Target, a MaoC-like domain-containing protein from Gemmataceae: MSDETLDFEELDIGREWVSGERVVLADDVGAFADLTGDRNPVHLDPEFARTTPFRRCIAHGLLGLGLAGGLVWDALPVRPVALLGLREWNFRAPIFLGDVIRTRVTVQEKELQGRGRRGVVAWRVEILSQDGRVVQEGVMTMLIPTARRVANGQTTADAA

Starting design, a 91-residue minibinder: PTREELERAGEELVSAVKERYPDFKASYRVDDEGFLVVQVEMLNGRNVYVVLRPDGLYTLWFMFDGPEKATRDFERAKRLLLEMVERYKNV

The two are predicted to dock like this:
Amino acid sequence: MSDETLDFEELDIGREWVSGERVVLADDVGAFADLTGDRNPVHLDPEFARTTPFRRCIAHGLLGLGLAGGLVWDALPVRPVALLGLREWNFRAPIFLGDVIRTRVTVQEKELQGRGRRGVVAWRVEILSQDGRVVQEGVMTMLIPTARRVANGQTTADAA
Amino acid sequence: PTREELERAGEELVSAVKERYPDFKASYRVDDEGFLVVQVEMLNGRNVYVVLRPDGLYTLWFMFDGPEKATRDFERAKRLLLEMVERYKNV
Repeated sequence: MSDETLDFEELDIGREWVSGERVVLADDVGAFADLTGDRNPVHLDPEFARTTPFRRCIAHGLLGLGLAGGLVWDALPVRPVALLGLREWNFRAPIFLGDVIRTRVTVQEKELQGRGRRGVVAWRVEILSQDGRVVQEGVMTMLIPTARRVANGQTTADAA
Repeated sequence: PTREELERAGEELVSAVKERYPDFKASYRVDDEGFLVVQVEMLNGRNVYVVLRPDGLYTLWFMFDGPEKATRDFERAKRLLLEMVERYKNV
């Protein structure tokens, strides 16, 4: 995967990137439970989890989304200014402890704002398990610098 | 139940689902602790499950919400599976 950094104008609709891999560990789930207070036994209690259709503990859905945030950052060809929102995030399948996940990120929509100084990109994000199944997916919207934003630092006439 | 009995039950439940709902994905697995898990993925992306425990109890689940129903009778478990798929296929 190329290490190049792009600006907003260079992002073509439909172009995609893939992150590196992340192993989901029992310690990650424990830490997330400690941090958030979500101690649902399906995540933490192997005996309880064996009674469910999953037969094993599963990661919190929101832990999967949180790990995706880091993987997306690693995969993106740009330096985002901010995460603006999430749209239509879906939890398609469980993530088991020991699973290896990665993200696939696709430019779905882009829009100039702020008189062209800012770009809003809607990224389609898919979390993939080691067998290539999509376990979660949705849209992350982000603020991306434009080439005009960099150039604008040289004249105050464009700031109005 | 023996492994052969679990696999036969899984095959029959999957076949019943595929006969009535040919566009849904249905599969089963038997784990090394003697549990049968049948999974039906409906077109809306949601799942109905049957878990047969080693003690002979069938439990029926929508997603991970459950068990919603339970029975020790195979024919009743099969009917409940089809009823739950019909109930939730448009949710």

The site centers on target residues Arg50 to Arg55. Arg50 and Thr51 are helical, while Thr52, Pro53, Phe54 and Arg55 lie in a loop, with Ile58 and a second loop segment, Asn90 to Pro94, nearby. All structures are modelled, and every effect on binding is assessed computationally rather than by experiment.

The starting design faces this site with a β-sheet. Binder residues Asp31 and Glu33 form salt bridges with target Arg55, and binder Phe35 and Val37 lie against that arginine. Target Pro53 meets binder Val37, Tyr49, Val51 and Trp61, and target Phe54 meets binder Phe64. Mutations always refer to the binder. Each variant is built on and compared with the reference, the best design up to that point, which is initially the starting design.

Phe35Glu with Trp61Tyr is predicted to be severely damaging. In the reference, binder Phe35 on strand 2 rests against target Arg55, and binder Trp61 on strand 4 covers target Thr51, Thr52 and Pro53. The variant cannot be placed reliably on the target, so its contacts are unknown. Replacing one ring with a carboxylate and shrinking the other removes nonpolar surface, a plausible cause, although the two effects cannot be separated here.

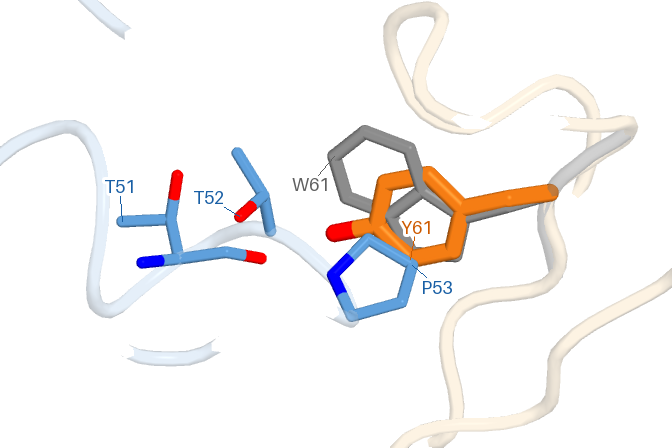
Trp61Tyr laid onto the reference pose near target Thr51, Thr52 and Pro53, with the old side chain in gray, the new one in orange and target residues in blue. Each close-up shows one of several predicted models, with close polar atoms joined by dashes; a bond that most other predictions lack is treated as absent in the text.

Asp31Asn, on strand 1, is computed to be unfavorable. Binder Asp31 pairs with target Arg55 in the reference, whereas the variant's binding mode is uncertain. Asparagine has nearly the shape of aspartate and can still form hydrogen bonds, but it is neutral. This suggests that the negative charge itself matters beside the arginine.

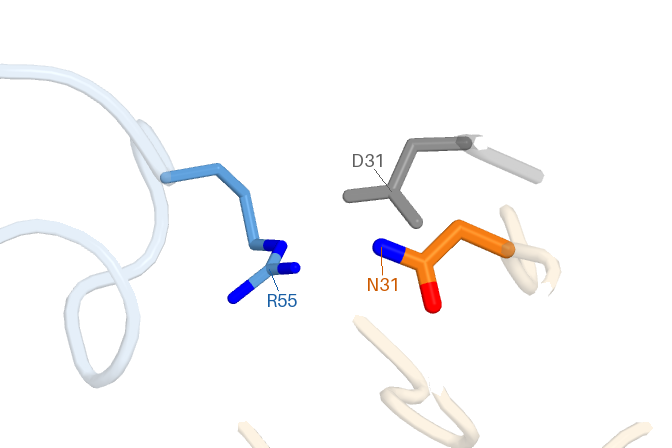
Asp31Asn with target Arg55.

The single mutation Phe35His is predicted to be damaging. No dependable pose emerges to show whether histidine keeps the contact that binder Phe35 makes with target Arg55. A phenyl ring offers a broad nonpolar face to an arginine's aliphatic stem and flat guanidinium group, and the smaller, more polar imidazole is probably a poorer partner.

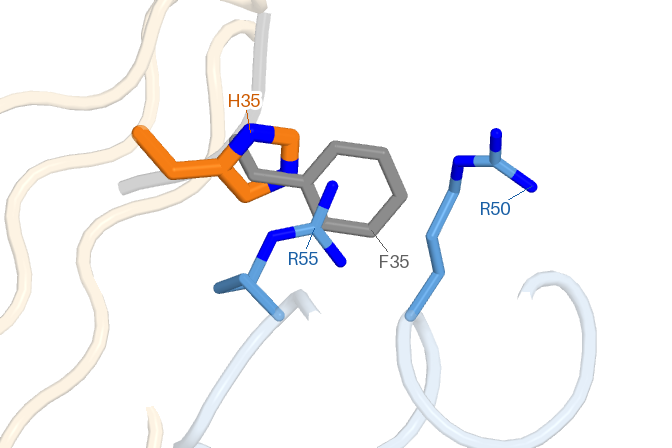
Phe35His with target Arg50 and Arg55.

Val51Ile, on strand 3, is computed to be strongly unfavorable. Binder Val51 sits against target Pro53, and with isoleucine in its place the complex is no longer modelled with confidence. Both residues are hydrophobic, β-branched and well suited to a strand, so the likely difficulty is size. The space beside the proline may not admit even one extra carbon.

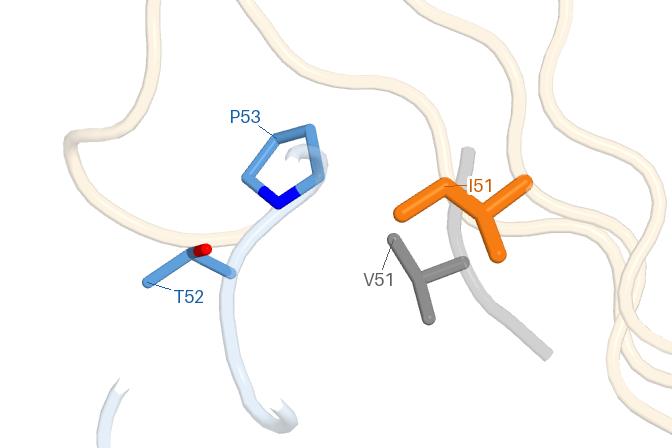
Val51Ile with target Thr52 and Pro53.

Combining Phe35Glu with Val51Ile is predicted to be highly damaging. The mutations alter the binder's contacts with target Arg55 and Pro53, respectively, and leave the pose unresolved. Because Val51Ile alone already carries a large penalty, this variant says little about the glutamate, except that it does not rescue the design.

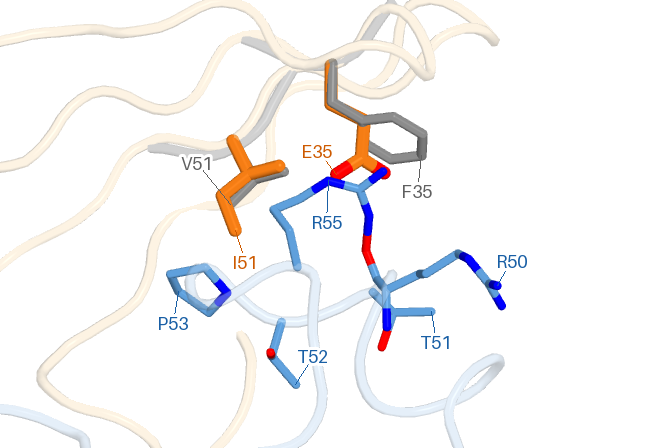
Val51Ile and Phe35Glu laid onto the reference pose, with target Arg50, Thr51, Thr52, Pro53 and Arg55.

The pair Val51Leu and Trp61Asn is computed to be very unfavorable. Both original side chains touch target Pro53, and the tryptophan also reaches target Thr51 and Thr52. No trustworthy arrangement is found for the variant. Leucine may crowd the proline from one side while the small, polar asparagine uncovers it on the other, and either could be responsible.

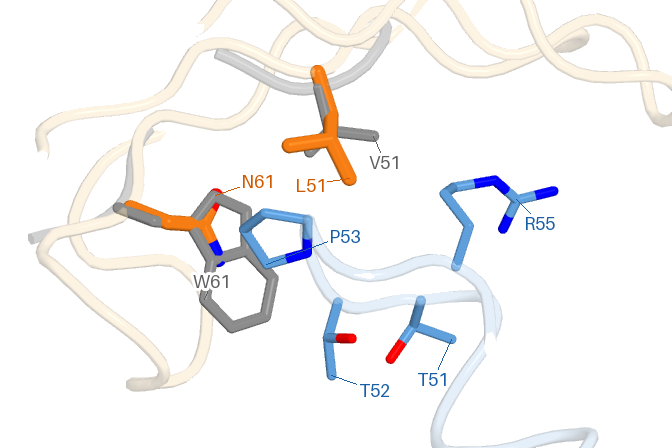
Trp61Asn and Val51Leu laid onto the reference pose, with target Thr51, Thr52, Pro53 and Arg55.

On its own, Trp61Met is predicted to be severely damaging. The indole's contacts with target Thr51 to Pro53 give way to an ill-defined interface. Since methionine is also nonpolar, hydrophobicity alone appears insufficient at this position. A wide, rigid ring system can span consecutive target residues and stack on a proline in a way that a thin, flexible chain cannot.

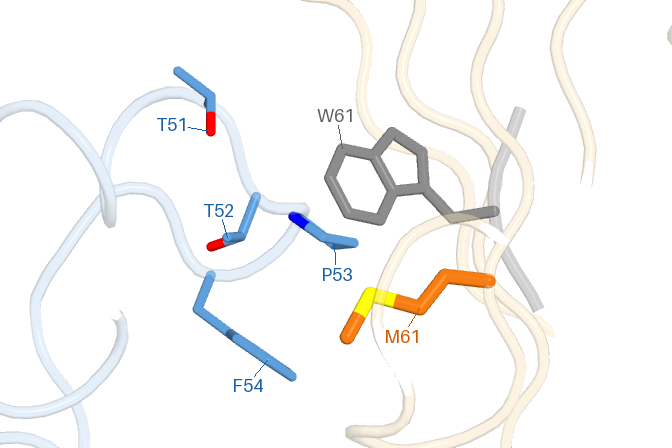
Trp61Met with target Thr51, Thr52, Pro53 and Phe54.

Glu33Arg together with Tyr49Gln is computed to be strongly unfavorable. In the reference, binder Glu33 reaches from a loop to form a salt bridge with target Arg55, and binder Tyr49 on strand 3 leans on target Pro53. The variant's position on the target is uncertain. Charge reversal should repel the arginine, and glutamine lacks a ring to set against the proline, but the share of each is unknown.

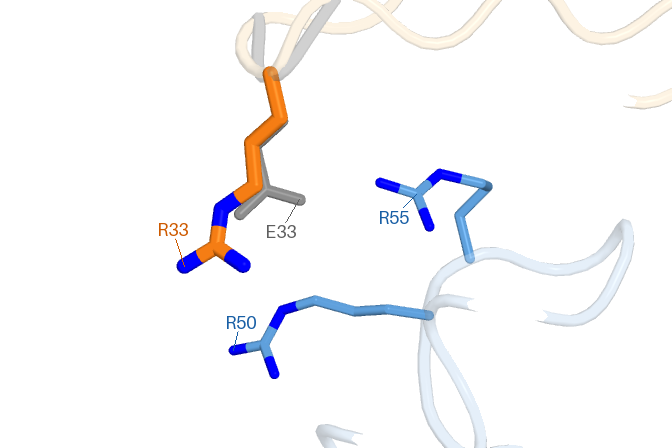
Glu33Arg laid onto the reference pose, with target Arg50 and Arg55.

For Asp31Asn with Phe35Lys, the effect is predicted to be highly damaging. Both original residues engage target Arg55, one through charge and the other through packing, and no credible pose remains after their replacement. The penalty exceeds that of Asp31Asn alone, consistent with a further cost from losing the ring and placing a positive charge next to the arginine.

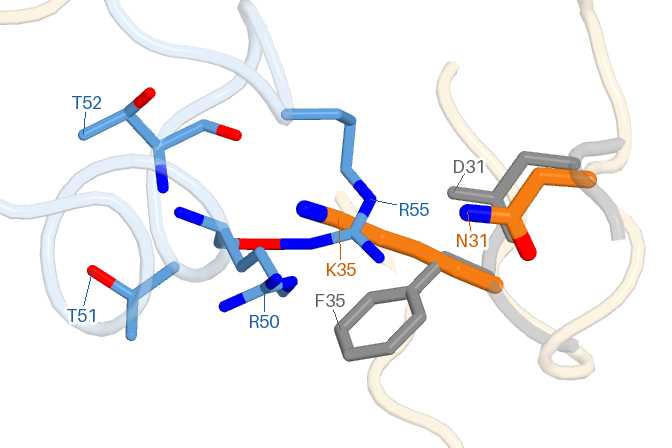
Phe35Lys and Asp31Asn laid onto the reference pose, with target Arg50, Thr51, Thr52 and Arg55.

Tyr28Phe with Val37Leu is computed to be favorable. Binder position 28, on strand 1, has no persistent target contact with either side chain. On strand 2, binder Val37 touches target Pro53 and Arg55, whereas Leu37 lies against Arg55 only, and binder Trp61 also loses its contact with target Thr51. The contacts therefore do not explain the gain. Leucine may fit the arginine's stem better, or removing the tyrosine hydroxyl may help the binder's own packing. Both mutations are carried into the new reference.

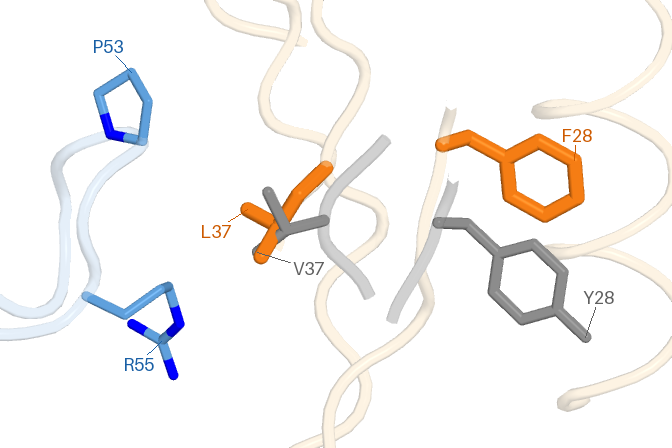
Val37Leu and Tyr28Phe with target Pro53 and Arg55.

Arg53Leu, on strand 3, is predicted to be advantageous. Binder Arg53 makes no lasting contact with the target, but the leucine settles against target Thr51, whose methyl group suits a nonpolar neighbor. The benefit plausibly comes from this added packing, and perhaps also from removing a positive charge from a binder that faces target Arg50 and Arg55. The variant becomes the reference.

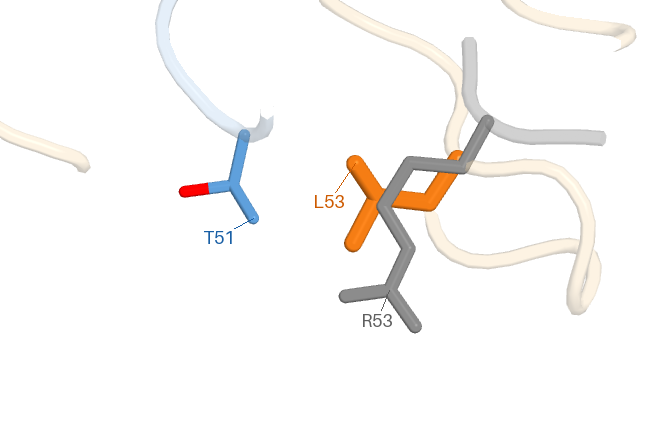
Arg53Leu with target Thr51.

The double mutation Phe35Leu and Leu37Lys is computed to be very unfavorable. Binder Leu35 still touches target Arg55, but Lys37 leaves the arginine, lying against target Pro53 and donating a hydrogen bond to its backbone. Binder Phe64 also gains a contact with target Ile58. These additions apparently fail to offset the loss of an aromatic face and the introduction of a charge into a nonpolar patch near Arg55. Neither mutation is isolated.

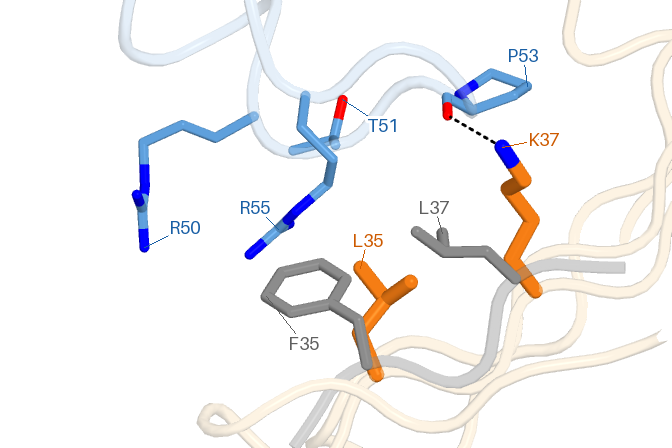
Phe35Leu and Leu37Lys with target Arg50, Thr51, Pro53 and Arg55.

Shortening a loop side chain through Glu33Asp is predicted to be advantageous. In the current reference, binder Glu33 forms salt bridges with both target Arg50 and Arg55, while Asp33 keeps only the one with Arg55. The improvement is thus not explained by added contacts. One possibility is that the shorter, less flexible side chain holds its charge more precisely at Arg55 or better suits the binder's loop. Asp33 is retained, and this variant is now the reference.

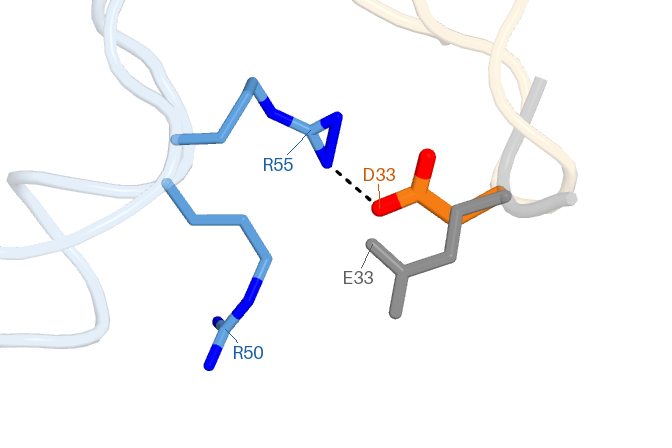
Glu33Asp with target Arg50 and Arg55.

Tyr49Phe with Trp61Leu is predicted to be severely damaging. The binder shifts on the target: position 49 moves from target Pro53 and Phe54 to Phe54, Ala93 and Pro94, and position 61 moves from target Thr52 and Pro53 to Pro53 and Phe54. Binder Asp31, Asp33 and Phe35 all release target Arg55. The aspartates pair with target Arg56 instead, and binder Arg29 pairs with target Asp99, but these salt bridges evidently do not compensate. Given the result for Trp61Met, loss of the indole is a likely contributor, though a role for the tyrosine hydroxyl cannot be excluded.

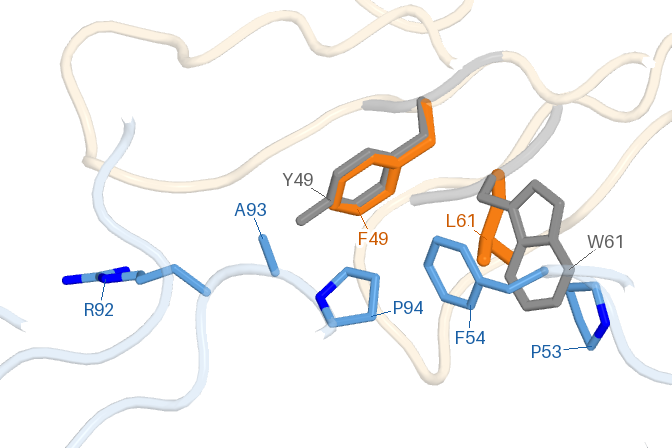
Tyr49Phe and Trp61Leu, with the reference binder laid onto the variant's pose, near target Pro53, Phe54, Arg92, Ala93 and Pro94.

Tested alone, Phe35Glu is computed to be strongly unfavorable. Binder Phe35 in this reference spans target Arg50, Thr51 and Arg55. Glutamate trades that packing for a salt bridge with Arg55, and binder Leu37 moves from the arginine to target Pro53. With binder Asp31 and Asp33 already supplying negative charge, another carboxylate probably adds little. As with histidine, the result suggests that this position needs a broad nonpolar ring more than a polar partner for the arginine.

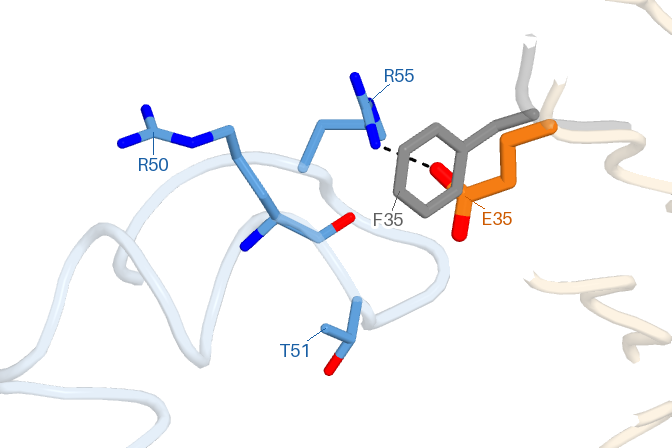
Phe35Glu with target Arg50, Thr51 and Arg55.

Leu37Val paired with Tyr49Trp is predicted to be highly damaging. The restored valine only grazes target Pro53 and Arg55, and the tryptophan keeps the tyrosine's contact with target Pro53 but not with Phe54. The binder is displaced, so that its Arg46 loses a hydrogen bond to target Asn90 and its Phe64 leaves target Phe91 and Ala93. The bulkier indole may push the sheet away from this second loop while valine loosens the packing at Arg55, but the two effects are confounded.

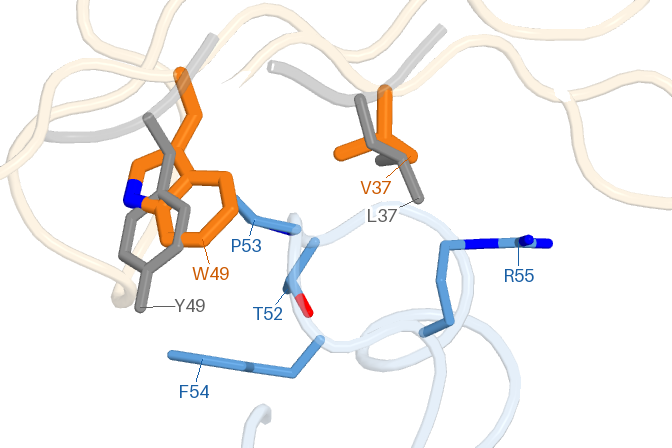
Tyr49Trp and Leu37Val with target Thr52, Pro53, Phe54 and Arg55.

On strand 1, Arg29Trp is computed to be very unfavorable. Binder Arg29 only brushes target Arg55, the tryptophan finds no stable partner on the target, and binder Leu37 gains a contact with target Pro53. These small changes do not account for so large a penalty, which may arise indirectly through the binder's own sheet.

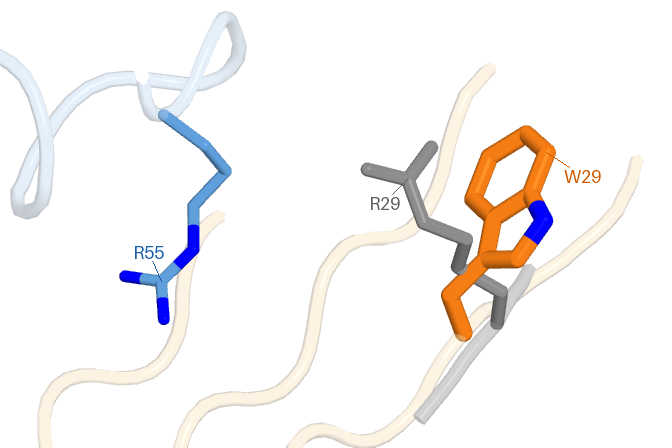
Arg29Trp with target Arg55.

The best design overall carries Tyr28Phe, Glu33Asp, Val37Leu and Arg53Leu. Together they are computed to be strongly favorable relative to the starting design, and the interface is modelled with confidence.

Final design: PTREELERAGEELVSAVKERYPDFKASFRVDDDGFLLVQVEMLNGRNVYVVLLPDGLYTLWFMFDGPEKATRDFERAKRLLLEMVERYKNV

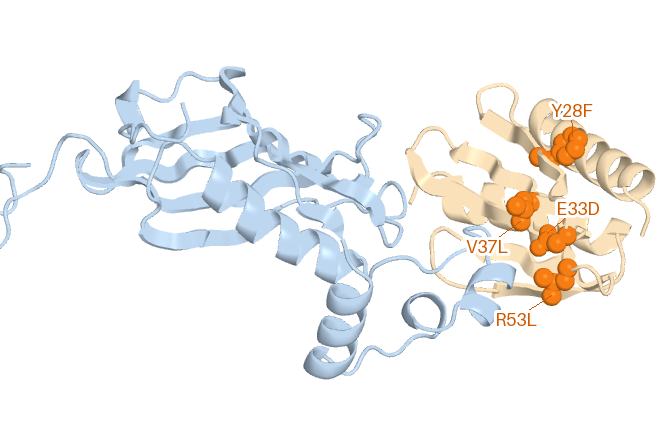
The whole final complex, with the target in pale blue, the binder in pale orange and side chains that differ from the starting design as orange spheres.

The predictions favor a binder that meets target Arg55 with both charge and nonpolar surface. The charge comes from aspartates at binder positions 31 and 33, and the surface from phenylalanine at 35 and leucine at 37, although that leucine was introduced only alongside Phe28. Around target Pro53, they favor a close fit of tyrosine at 49, a compact valine at 51 and a broad tryptophan at 61, with leucine at 53 extending the packing to target Thr51. Binder Phe64, against target Phe54, Phe91, Ala93 and Pro94, and binder Arg46, hydrogen-bonded to target Asn90, complete the modelled interface, but neither was varied.

The predictions argue against neutralizing binder Asp31, making position 35 polar, enlarging Val51, shrinking Trp61 or placing tryptophan at 29. Added positive charge near target Arg55 also appears best avoided, though it was tested only in double mutants. In these models, a new salt bridge or hydrogen bond does not make up for disturbed packing around target Pro53 and Arg55.